Redesign of an antibody Fv against pyrimidine/purine nucleoside phosphorylase

The surface covered by the binder is a strand-rich face of pyrimidine/purine nucleoside phosphorylase, edged by loops. Target strand residues N14, Y16, K33, F46, E52, K85, R87, C100 and Y102 lie beneath the antibody, with Y17, D49, P66 and G67 in the neighboring loops. The face is mixed in character: K85 and R87 are positive, D49 and E52 are negative, and F46, Y16 and Y102 offer aromatic surface.

Target sequence: MSQFENVTIIKKANVYYDGKVTSRSILFQDGSKKTLGILMPGQYDFGTDEKEIMEILDGELLVKLPGQEVWSEIKGGQSFEVPAKSRFQMDVKKISDYCCSYIQNS

The binder is an antibody Fv, a heavy-chain domain (VH) paired with a light-chain domain (VL). Residues are numbered sequentially along each chain, not by an antibody scheme.

Starting binder: VH: QVQLKQSGPGLVAPSQSLSITCTVSGFSLTDYVVSWVRQPPGKGLEWLGVIFVDGDTYYNSALKSRLTISKDNSKSQVFLKMNSLQSEDTARYYCASDSGSTFAMDYWGQGTSVTVSA VL: DVLMTQSPLSLPVSLGDQASISCRSSQSLLSHGGDYKLEWYLQKPGQSPKLLIYKASKRASGVPNRFSGSGSGTDFTLKISRVEAEDLGVYYCFQDRVIPPTFGGGTKLEIK

The two are predicted to dock like this:
């Protein structure tokens, strides 16, 4: 069972797509950030500033990554990366539980 | 040190094509995104399109049939081509890039004034 | 496309006044990671636009701290705590949450 210890949790949720996507921000002592959230079934488009690692803890979705013509299937226990300064799309098939890590490449 | 330097013609006949080159120095096009923006005389800013680091392009919905953005990473050049110009396309055309830590347009070229003669 | 509505269209002020410019979007600008994809630009007469604020509230490099951005969802504000002569120009808000990115119509800051 994975867990975070000694973190700051921002109480107010981030709400996207009229509640179909949600997250809460988790701030680590080293200054890094992650978000924990839920994706309801539906289709979503997001942009990135930093490189992101999307870990799907449970669920099922298709993702279209930058520069690719095809959609990839992602299930619970799998992850995918999205490059910095890019866009990606998700077609969520089942309620999905996710953790997103924001990777600073300074 | 970051500079975007623009070149291209200032006067274009109706129905002809516009080509503008944006030459970037101080960073690499493999790491930074370049956008194009225009401003008709006395009017506001209008976003035209963008080319991402991986070469993906996106365009203004109303203009996409007439626009092509491309780049040459080895020459540090980004190209805007616009076909079938009309008088409404008279404007100052800018290229702009992000600063590496944000997607916002932080660095701007000097602009290229384009007049489409009636 | 996302419509960006600025108000006022023109804002006459005296030097030293506080100025406030509003920007409203036709849909939420909240993006993945909890940031609002809203920027403010200043275009001084005869110059290229200059980035002032990104992610709704963060000042770009070299921008004086008298400039501040705030807001969430669809409602955003740019404030200048004490207007200086060099602040003259047209202010544009810009969203890059939804493709195509779109500008607001501009707010002209004028010194009385």
């Amino acid at each position: 069972m994975s867990q975070f210890e000694n973190v700051t949790i921002i109480k107010k949720a981030n709400v996207y797509y009229d509640g179909k996507v949600t997250s809460r921000s988790i701030l680590f002592q080293d200054g890094s950030k992650k978000t924990l959230g839920i994706l309801m079934p539906g289709q979503y488009d997001f942009g990135t500033d930093e490189k992101e690692i999307m870990e799907i803890l449970d669920g099922e979705l298709l993702v279209k990554l930058p520069g690719q013509e095809v959609w990839s299937e992602i299930k619970g226990g799998q992850s995918f990366e999205v490059p910095a300064k890019s866009r990606f799309q998700m077609d969520v098939k089942k309620i999905s539980d996710y953790c997103c890590s924001y990777i600073q490449n300074s | 040190q970051v500079q975007l330097k623009q070149s291209g013609p200032g006067l274009v006949a109706p129905s002809q094509s516009l080509s503008i080159t944006c030459t970037v120095s101080g960073f690499s096009l493999t790491d930074y995104v370049v956008s194009w923006v225009r401003q008709p005389p006395g009017k506001g800013l209008e976003w035209l399109g963008v080319i991402f680091v991986d070469g993906d392009t996106y365009y203004n919905s109303a203009l996409k049939s007439r626009l092509t953005i491309s780049k040459d990473n080895s020459k540090s050049q980004v190209f805007l081509k616009m076909n079938s110009l009309q008088s409404e396309d008279t404007a100052r055309y800018y290229c702009a890039s992000d600063s590496g830590s944000t997607f916002a347009m932080d660095y701007w070229g000097q602009g290229t004034s384009v007049t489409v003669s009636a | 496309d996302v419509l960006m509505t600025q108000s006022p269209l023109s804002l006459p002020v005296s030097l030293g006044d506080q100025a406030s410019i509003s920007c409203r979007s036709s849909q939420s600008l909240l993006s993945h990671g909890g940031d609002y994809k809203l920027e403010w630009y200043l275009q001084k007469p005869g110059q290229s636009p200059k980035l002032l604020i990104y992610k709704a509230s963060k000042r770009a490099s070299g921008v004086p701290n008298r400039f501040s951005g705030s807001g969430s969802g669809t409602d955003f504000t740019l404030k200048i705590s004490r207007v200086e002569a060099e602040d003259l120009g047209v202010y544009y808000c810009f969203q890059d949450r939804v493709i195509p990115p779109t500008f607001g119509g501009g707010t002209k800051l004028e010194i009385k």

In the starting model, VH lies over K85, S86, R87 and G67, and VH D98 forms a salt bridge with K85. VL covers the rest: L30 rests against N14, V15 and Y16, H32 reaches into the center of the face, K37 and K55 both pair with D49, and R97 and I99 meet the strand around R87. Structures and outcomes alike are computed, so each reported effect is a predicted change in binding and not a measurement. Each mutant is compared with the parent, the best design so far.

1. Effect on predicted affinity, VL G33V: detrimental. G33 sits in CDR-L1, where its backbone hydrogen-bonds to target Y16, K33 and Y102. In the mutant, V33 keeps only the backbone bond to K33, while its side chain lies against Y102. The neighboring VL H32 gains contact with Y16 but loses F88 and Y98. A plausible reason is size: a branched side chain takes up room where glycine has none. The starting design remains the parent.

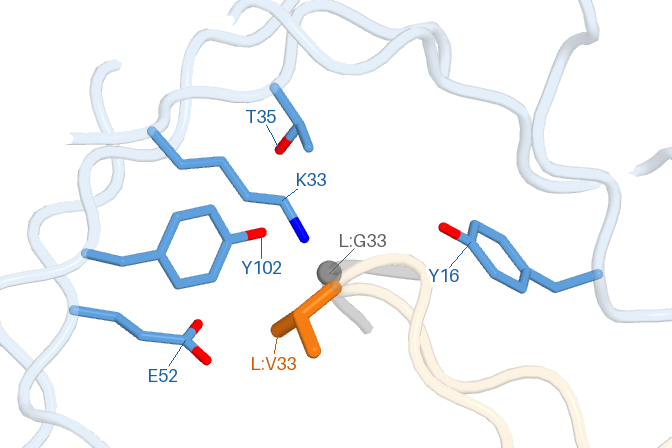
Close-up of VL G33V with target residues Y16, K33 and Y102, the old side chain in gray, the new one in orange and the target in blue. Only one of the repeated predictions is pictured each time, with dashes for its possible hydrogen bonds; the text follows the consensus of the predictions, so the two can differ.

2. As for VL G34A, the binder is predicted to end up binding about as well as before. G34 is the next CDR-L1 residue, and its backbone hydrogen-bonds to Y16. A34 gives up that bond and makes only slight contact with N14, Y16 and S25. H32 takes over with backbone bonds to Y16 and Y102, though it loses contact with Y98 and C100. The exchange of contacts may roughly balance. G34 stays in the parent.

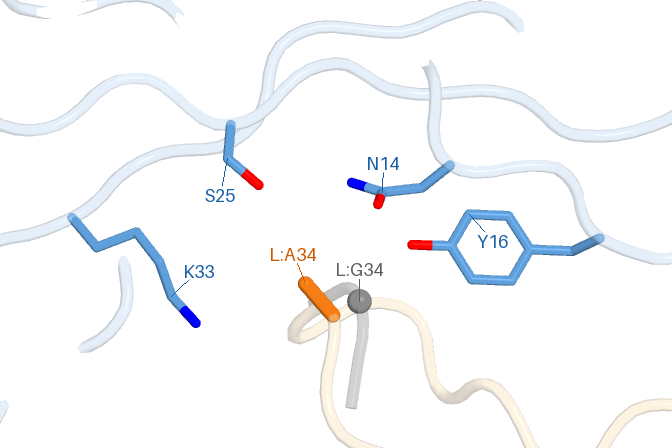
Close-up of VL G34A with target residues N14, Y16, S25 and K33.

3. Given VH V53P, the variant is expected to surpass the parent in binding the target. V53, in CDR-H2, has no steady contact with the target. P53 lies against K85, probably adding nonpolar contact with the carbon chain of that lysine. In CDR-H3, S101 and T102 also gain hydrogen bonds to D49, so the benefit may not come from the proline contact alone. P53 is carried forward into the new parent.

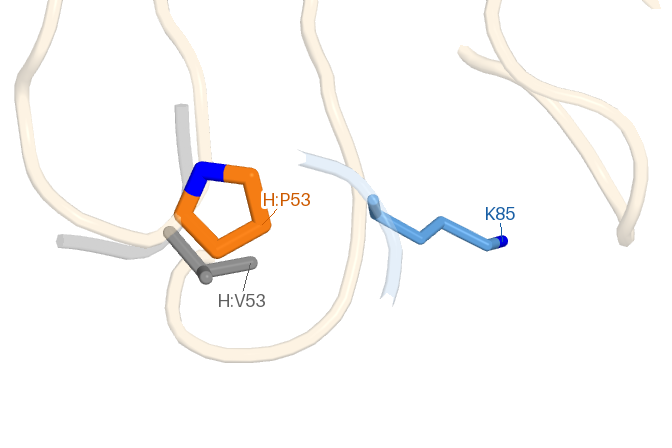
Close-up of VH V53P with target residue K85.

4. Let's talk about VH D31F, which is predicted to hurt binding badly. D31 is in CDR-H1 at the edge of K85, which it touches only lightly in the parent, and F31 touches K85 just as lightly. The one other recorded difference is the loss of the hydrogen bond from VH S101 to D49. Removing a negative charge near a lysine may contribute, but these contacts do not account for so large a drop. D31 is kept.

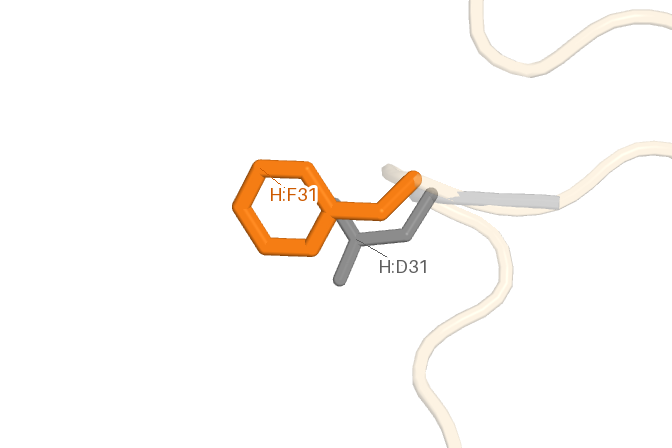
Close-up of VH D31F, with no target residue close enough to be drawn.

5. Here VL G33A is predicted to keep binding steady. This is the glycine of the first mutant, now given the smallest possible side chain. A33, like V33, keeps the backbone hydrogen bond to K33, loses those to Y16 and Y102, and rests against Y102. H32 supplies a backbone bond to Y16, while R97 loses contact with F46. The milder result than with valine is consistent with a limit on size at this position. G33 remains in the parent.

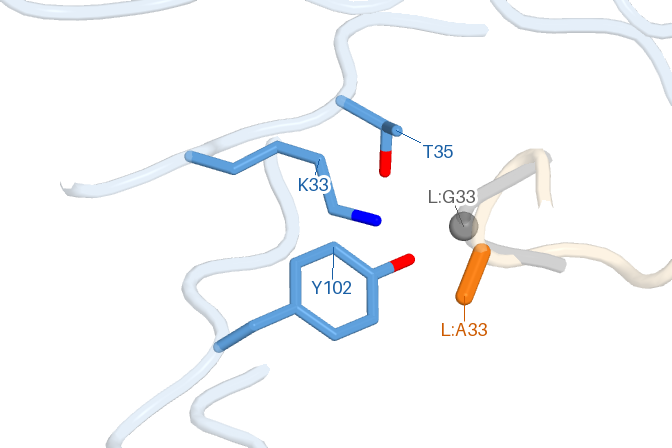
Close-up of VL G33A with target residues K33, T35 and Y102.

6. Effect on predicted affinity, VH F52Y with VH F103Y: beneficial. Y52, in CDR-H2, covers K85, S86 and R87 just as F52 does. The visible change is in CDR-H3, where F103 has no steady contact and Y103 lies against D49 and K85. In exchange, S101 and T102 lose their hydrogen bonds to D49, and T102 loses one to the backbone of T48. Tyrosine keeps the aromatic ring and adds a polar group, which may suit these charged neighbors. Because the replacements are made together, neither can be credited separately. Both enter the new parent.

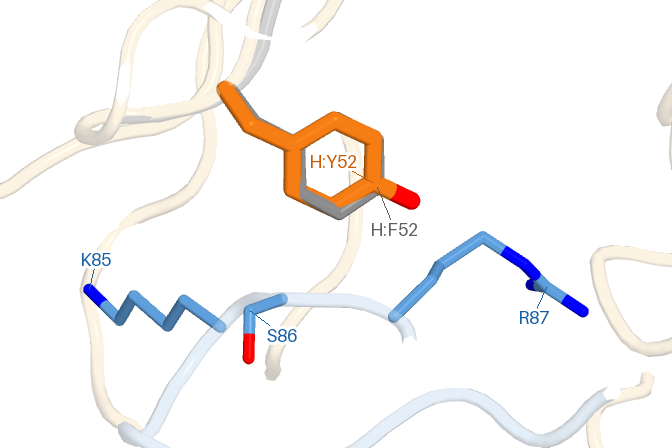
Close-up of VH F52Y with target residues K85, S86 and R87.

7. As for VH G100A with VL G33R, the binder is predicted to end up binding far worse. G100, in CDR-H3, touches K85 only lightly, and A100 does the same. R33 changes more: it forms a salt bridge with E50 and lies against D49 and Y102, but it also brings its positive charge close to K33. The backbone bonds from position 33 to Y16 and Y102 disappear, as does the hydrogen bond from VH D56 to the backbone of G67. Bulk and like charge at VL 33 may outweigh the new salt bridge, though the pairing leaves the blame unassigned. Neither replacement is kept.

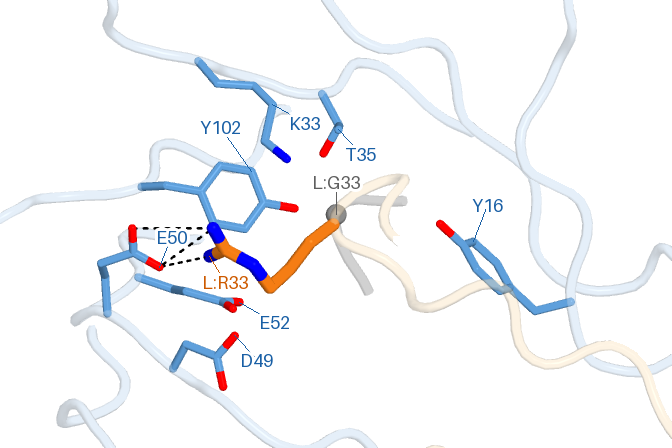
Close-up of VL G33R with target residues K33, D49, E50 and Y102 among those drawn.

8. Given VL L30I, the variant is expected to equal the parent in binding the target. L30, in CDR-L1, lies against N14 and Y16. I30 keeps N14 and gives up Y16, which H32 then contacts instead. H32 also gains E52 and a backbone bond to S23 but loses C100, while G33 loses its backbone bonds to Y16 and Y102. Isoleucine is as nonpolar as leucine and similar in size, which probably explains the tolerance. The parent retains L30.

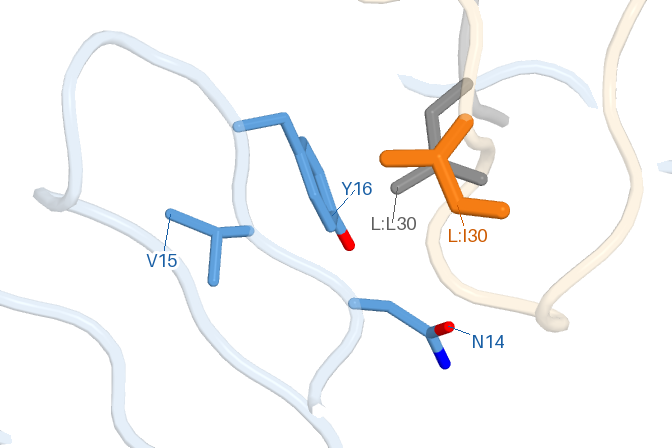
Close-up of VL L30I with target residues N14, V15 and Y16.

9. Let's talk about VH Y103H, which is predicted to leave binding unchanged. Y103 rests against both D49 and K85. H103 keeps its place against D49 and meets K85 through a hydrogen bond instead. Both side chains are aromatic and polar, so one can plausibly stand in for the other between these two charged residues. Y103 stays.

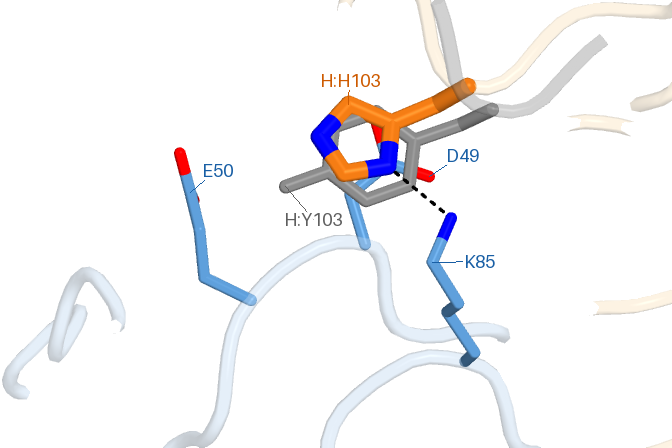
Close-up of VH Y103H with target residues D49, E50 and K85.

10. Here VL L30S with VL G34S is predicted to lower binding sharply. S30 keeps contact with Y16 but loses N14, and S34 makes only slight contact with N14, Y16 and S25. Farther away, R97 loses its backbone hydrogen bond to R87, and H32 trades C100 for E52 and Y102. A small polar side chain at position 30 offers less nonpolar surface than leucine, a likely cost, but the two replacements cannot be separated. L30 and G34 both remain.

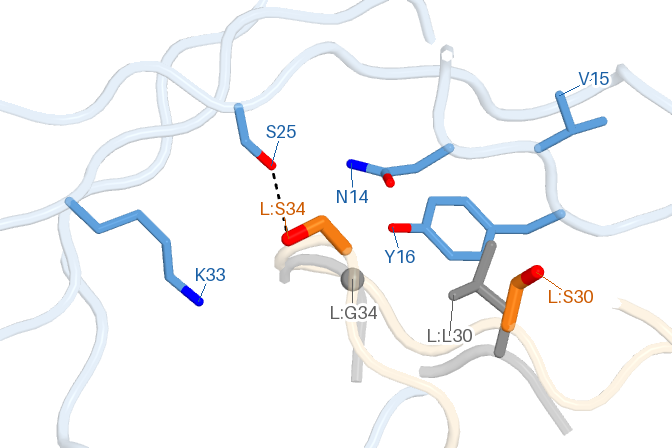
Close-up of VL L30S and G34S with target residues N14, Y16 and S25 among those drawn.

11. Effect on predicted affinity, VL L30F: strongly detrimental. F30 meets the same two residues as L30, N14 and Y16, so its own contacts do not reveal the problem. Around it, H32 gains Y16 and E52 but loses C100, and G33 loses its backbone bonds to Y16 and Y102. The phenyl ring is larger than the side chain of leucine or isoleucine and may be too bulky for this spot. The parent is unchanged.

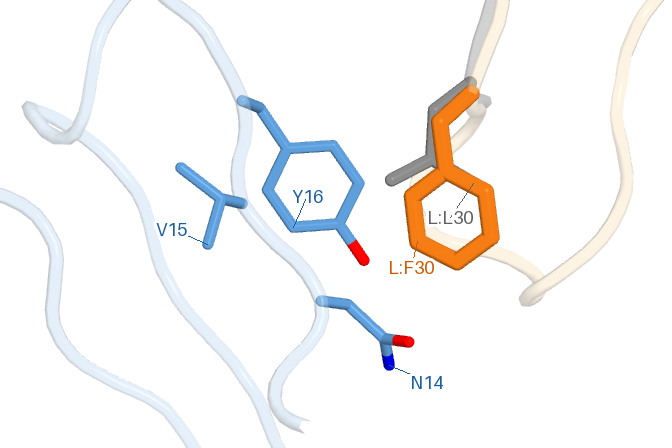
Close-up of VL L30F with target residues N14, V15 and Y16.

12. As for VL L30D, the binder is predicted to end up binding far worse. D30 still contacts Y16 but loses N14. VH D98 gains a backbone hydrogen bond to K85, and H32 gains contact with Y16, yet R97 loses its backbone bond to R87 and G33 its bond to Y16. Placing a charge where leucine offers nonpolar surface is a likely penalty. L30 is retained once more.

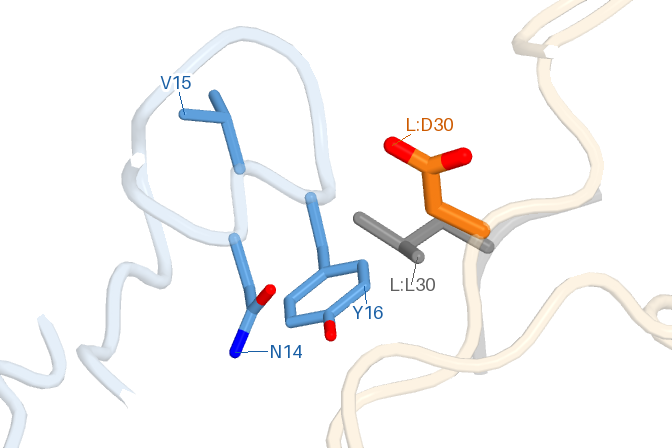
Close-up of VL L30D with target residues N14, V15 and Y16.

13. Given VH Y32D, the variant is expected to surpass the parent in binding the target. Y32, in CDR-H1, makes only slight contact with K85. D32 forms a salt bridge with that lysine, and VH D98 adds a backbone hydrogen bond to it. Opposite charges make the new pairing favorable on its face, although a single replacement cannot show whether the gain comes from the acid or from removing the tyrosine. D32 joins the new parent.

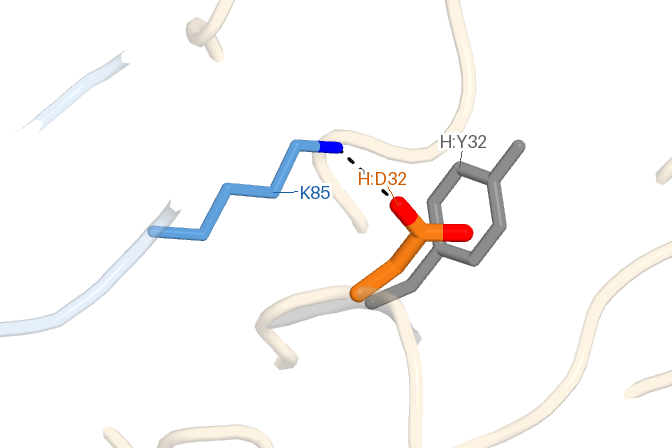
Close-up of VH Y32D with target residue K85.

14. Let's talk about VH D32S, which is predicted to make no real difference to binding. S32 loses the salt bridge and touches K85 only lightly, while neighboring D31 gains a backbone hydrogen bond to K85. That bond may compensate. The result also tempers the previous one: the acid is not clearly essential, and a smaller side chain than tyrosine may be part of what helps. The parent keeps D32.

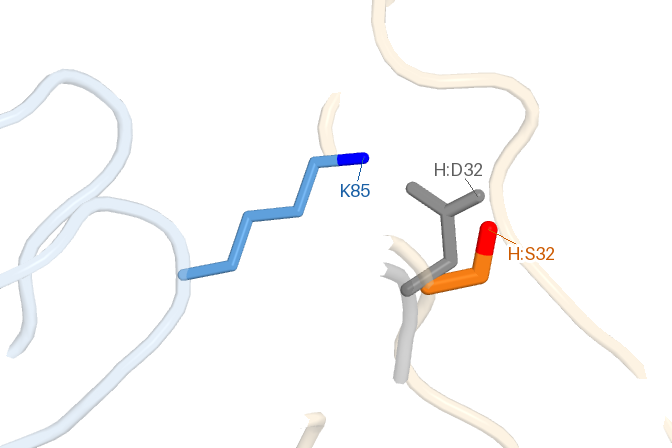
Close-up of VH D32S with target residue K85.

15. Here VL S31G is predicted to raise binding. S31, in CDR-L1 between L30 and H32, has slight contact with Y16 and G47. G31 hydrogen-bonds to Y16 through its backbone. H32 gains backbone bonds to Y16 and Y102 and contact with E52, while G33 loses its own backbone bonds to Y16 and Y102. Removing the side chain may let the loop settle closer to the strand. G31 is carried forward.

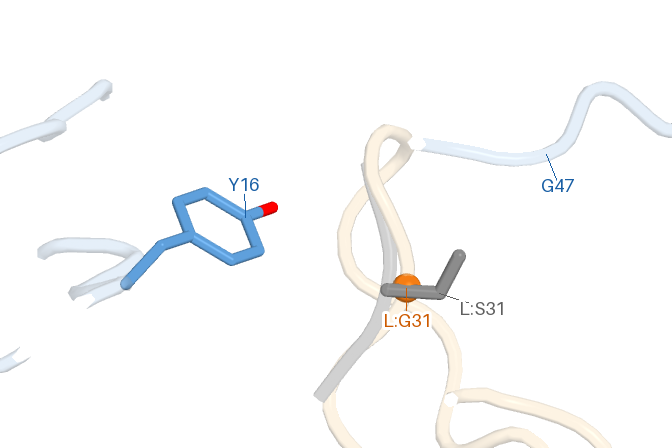
Close-up of VL S31G with target residues Y16 and G47.

16. Effect on predicted affinity, VH D56T: none expected. D56, in CDR-H2, hydrogen-bonds to the backbone of G67, and T56 makes no steady contact at all. VH D54 also loses its contact with P66, and VL D35 no longer sits close to the like-charged D49. The hydrogen bond to the G67 loop therefore seems to contribute little. D56 stays in the parent.

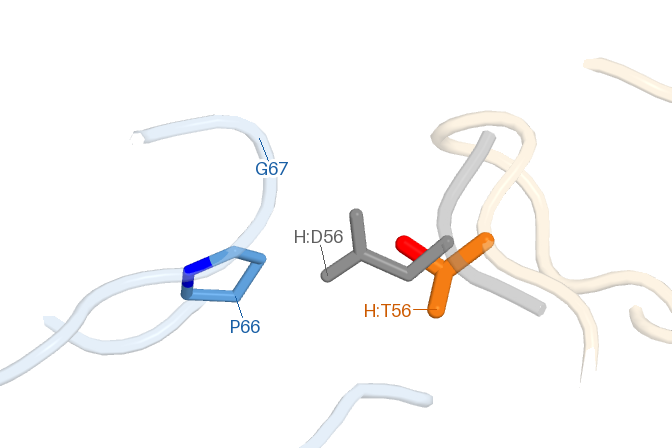
Close-up of VH D56T with target residues P66 and G67.

17. As for VL D35S, the binder is predicted to end up binding about as well as before. D35, in CDR-L1, places a negative charge near D49, which also carries one. S35 removes that repulsion but makes no steady contact of its own. The unfavorable pair probably costs little here, perhaps because VL K37 and K55 both offset the charge of D49. D35 is retained.

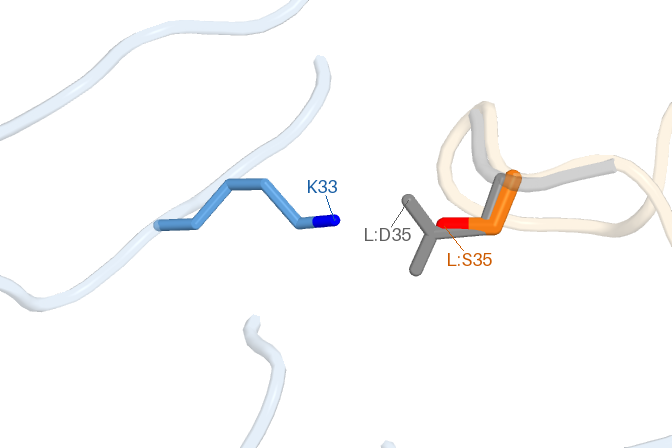
Close-up of VL D35S with target residue K33.

The best design overall is the parent that emerges from the VL S31G mutant. It carries VH Y32D, F52Y, V53P and F103Y together with VL S31G, and is predicted to bind far better than the starting design.

Final binder: VH: QVQLKQSGPGLVAPSQSLSITCTVSGFSLTDDVVSWVRQPPGKGLEWLGVIYPDGDTYYNSALKSRLTISKDNSKSQVFLKMNSLQSEDTARYYCASDSGSTYAMDYWGQGTSVTVSA VL: DVLMTQSPLSLPVSLGDQASISCRSSQSLLGHGGDYKLEWYLQKPGQSPKLLIYKASKRASGVPNRFSGSGSGTDFTLKISRVEAEDLGVYYCFQDRVIPPTFGGGTKLEIK

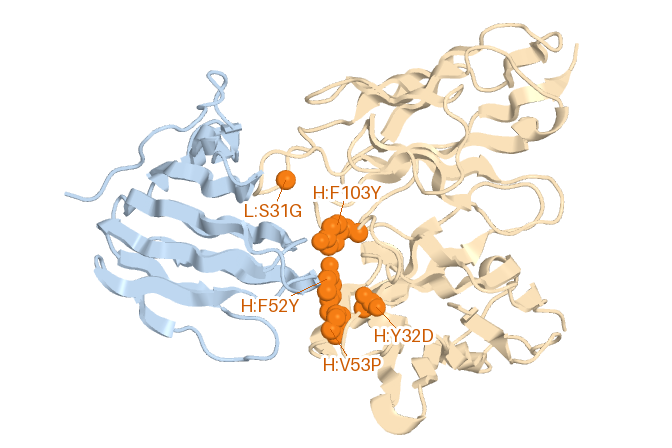
The whole final complex, with the target in pale blue, the binder in pale orange and the side chains that differ from the start as orange spheres.

What this target wants from a binder, as far as the predictions show, is close attention to K85 and a compact light-chain loop along the strand at Y16. Around K85, they favor proline at VH 53 and a small polar residue at VH 32, where aspartate and serine perform about equally. Tyrosines at VH 52 and 103 are favored as a pair, and histidine serves as well as tyrosine at 103. VH D98 holds a salt bridge with K85 in the final model, but no replacement tests it. Phenylalanine at VH 31 is best avoided, even though the contacts give no full reason.

In CDR-L1, VL 30 calls for a nonpolar side chain of moderate size: leucine and isoleucine are equivalent, while phenylalanine and aspartate are strongly disfavored. Serine there fails only in company with G34S, so its own share is unknown. Glycine is favored at VL 31. At VL 33, glycine or alanine is acceptable and valine is not; arginine also looks unwise, though it is tested only alongside VH G100A. Alanine is tolerated at VL 34.

VL H32, K37, K55, R97 and I99 carry much of the remaining modelled interface, with the two lysines answering the negative charge of D49. They are never replaced, so their importance is inferred from contacts alone. VH D56 and VL D35 appear open to change. More broadly, a new contact is no guarantee of a predicted gain, and a lost one is often made up by a neighbor.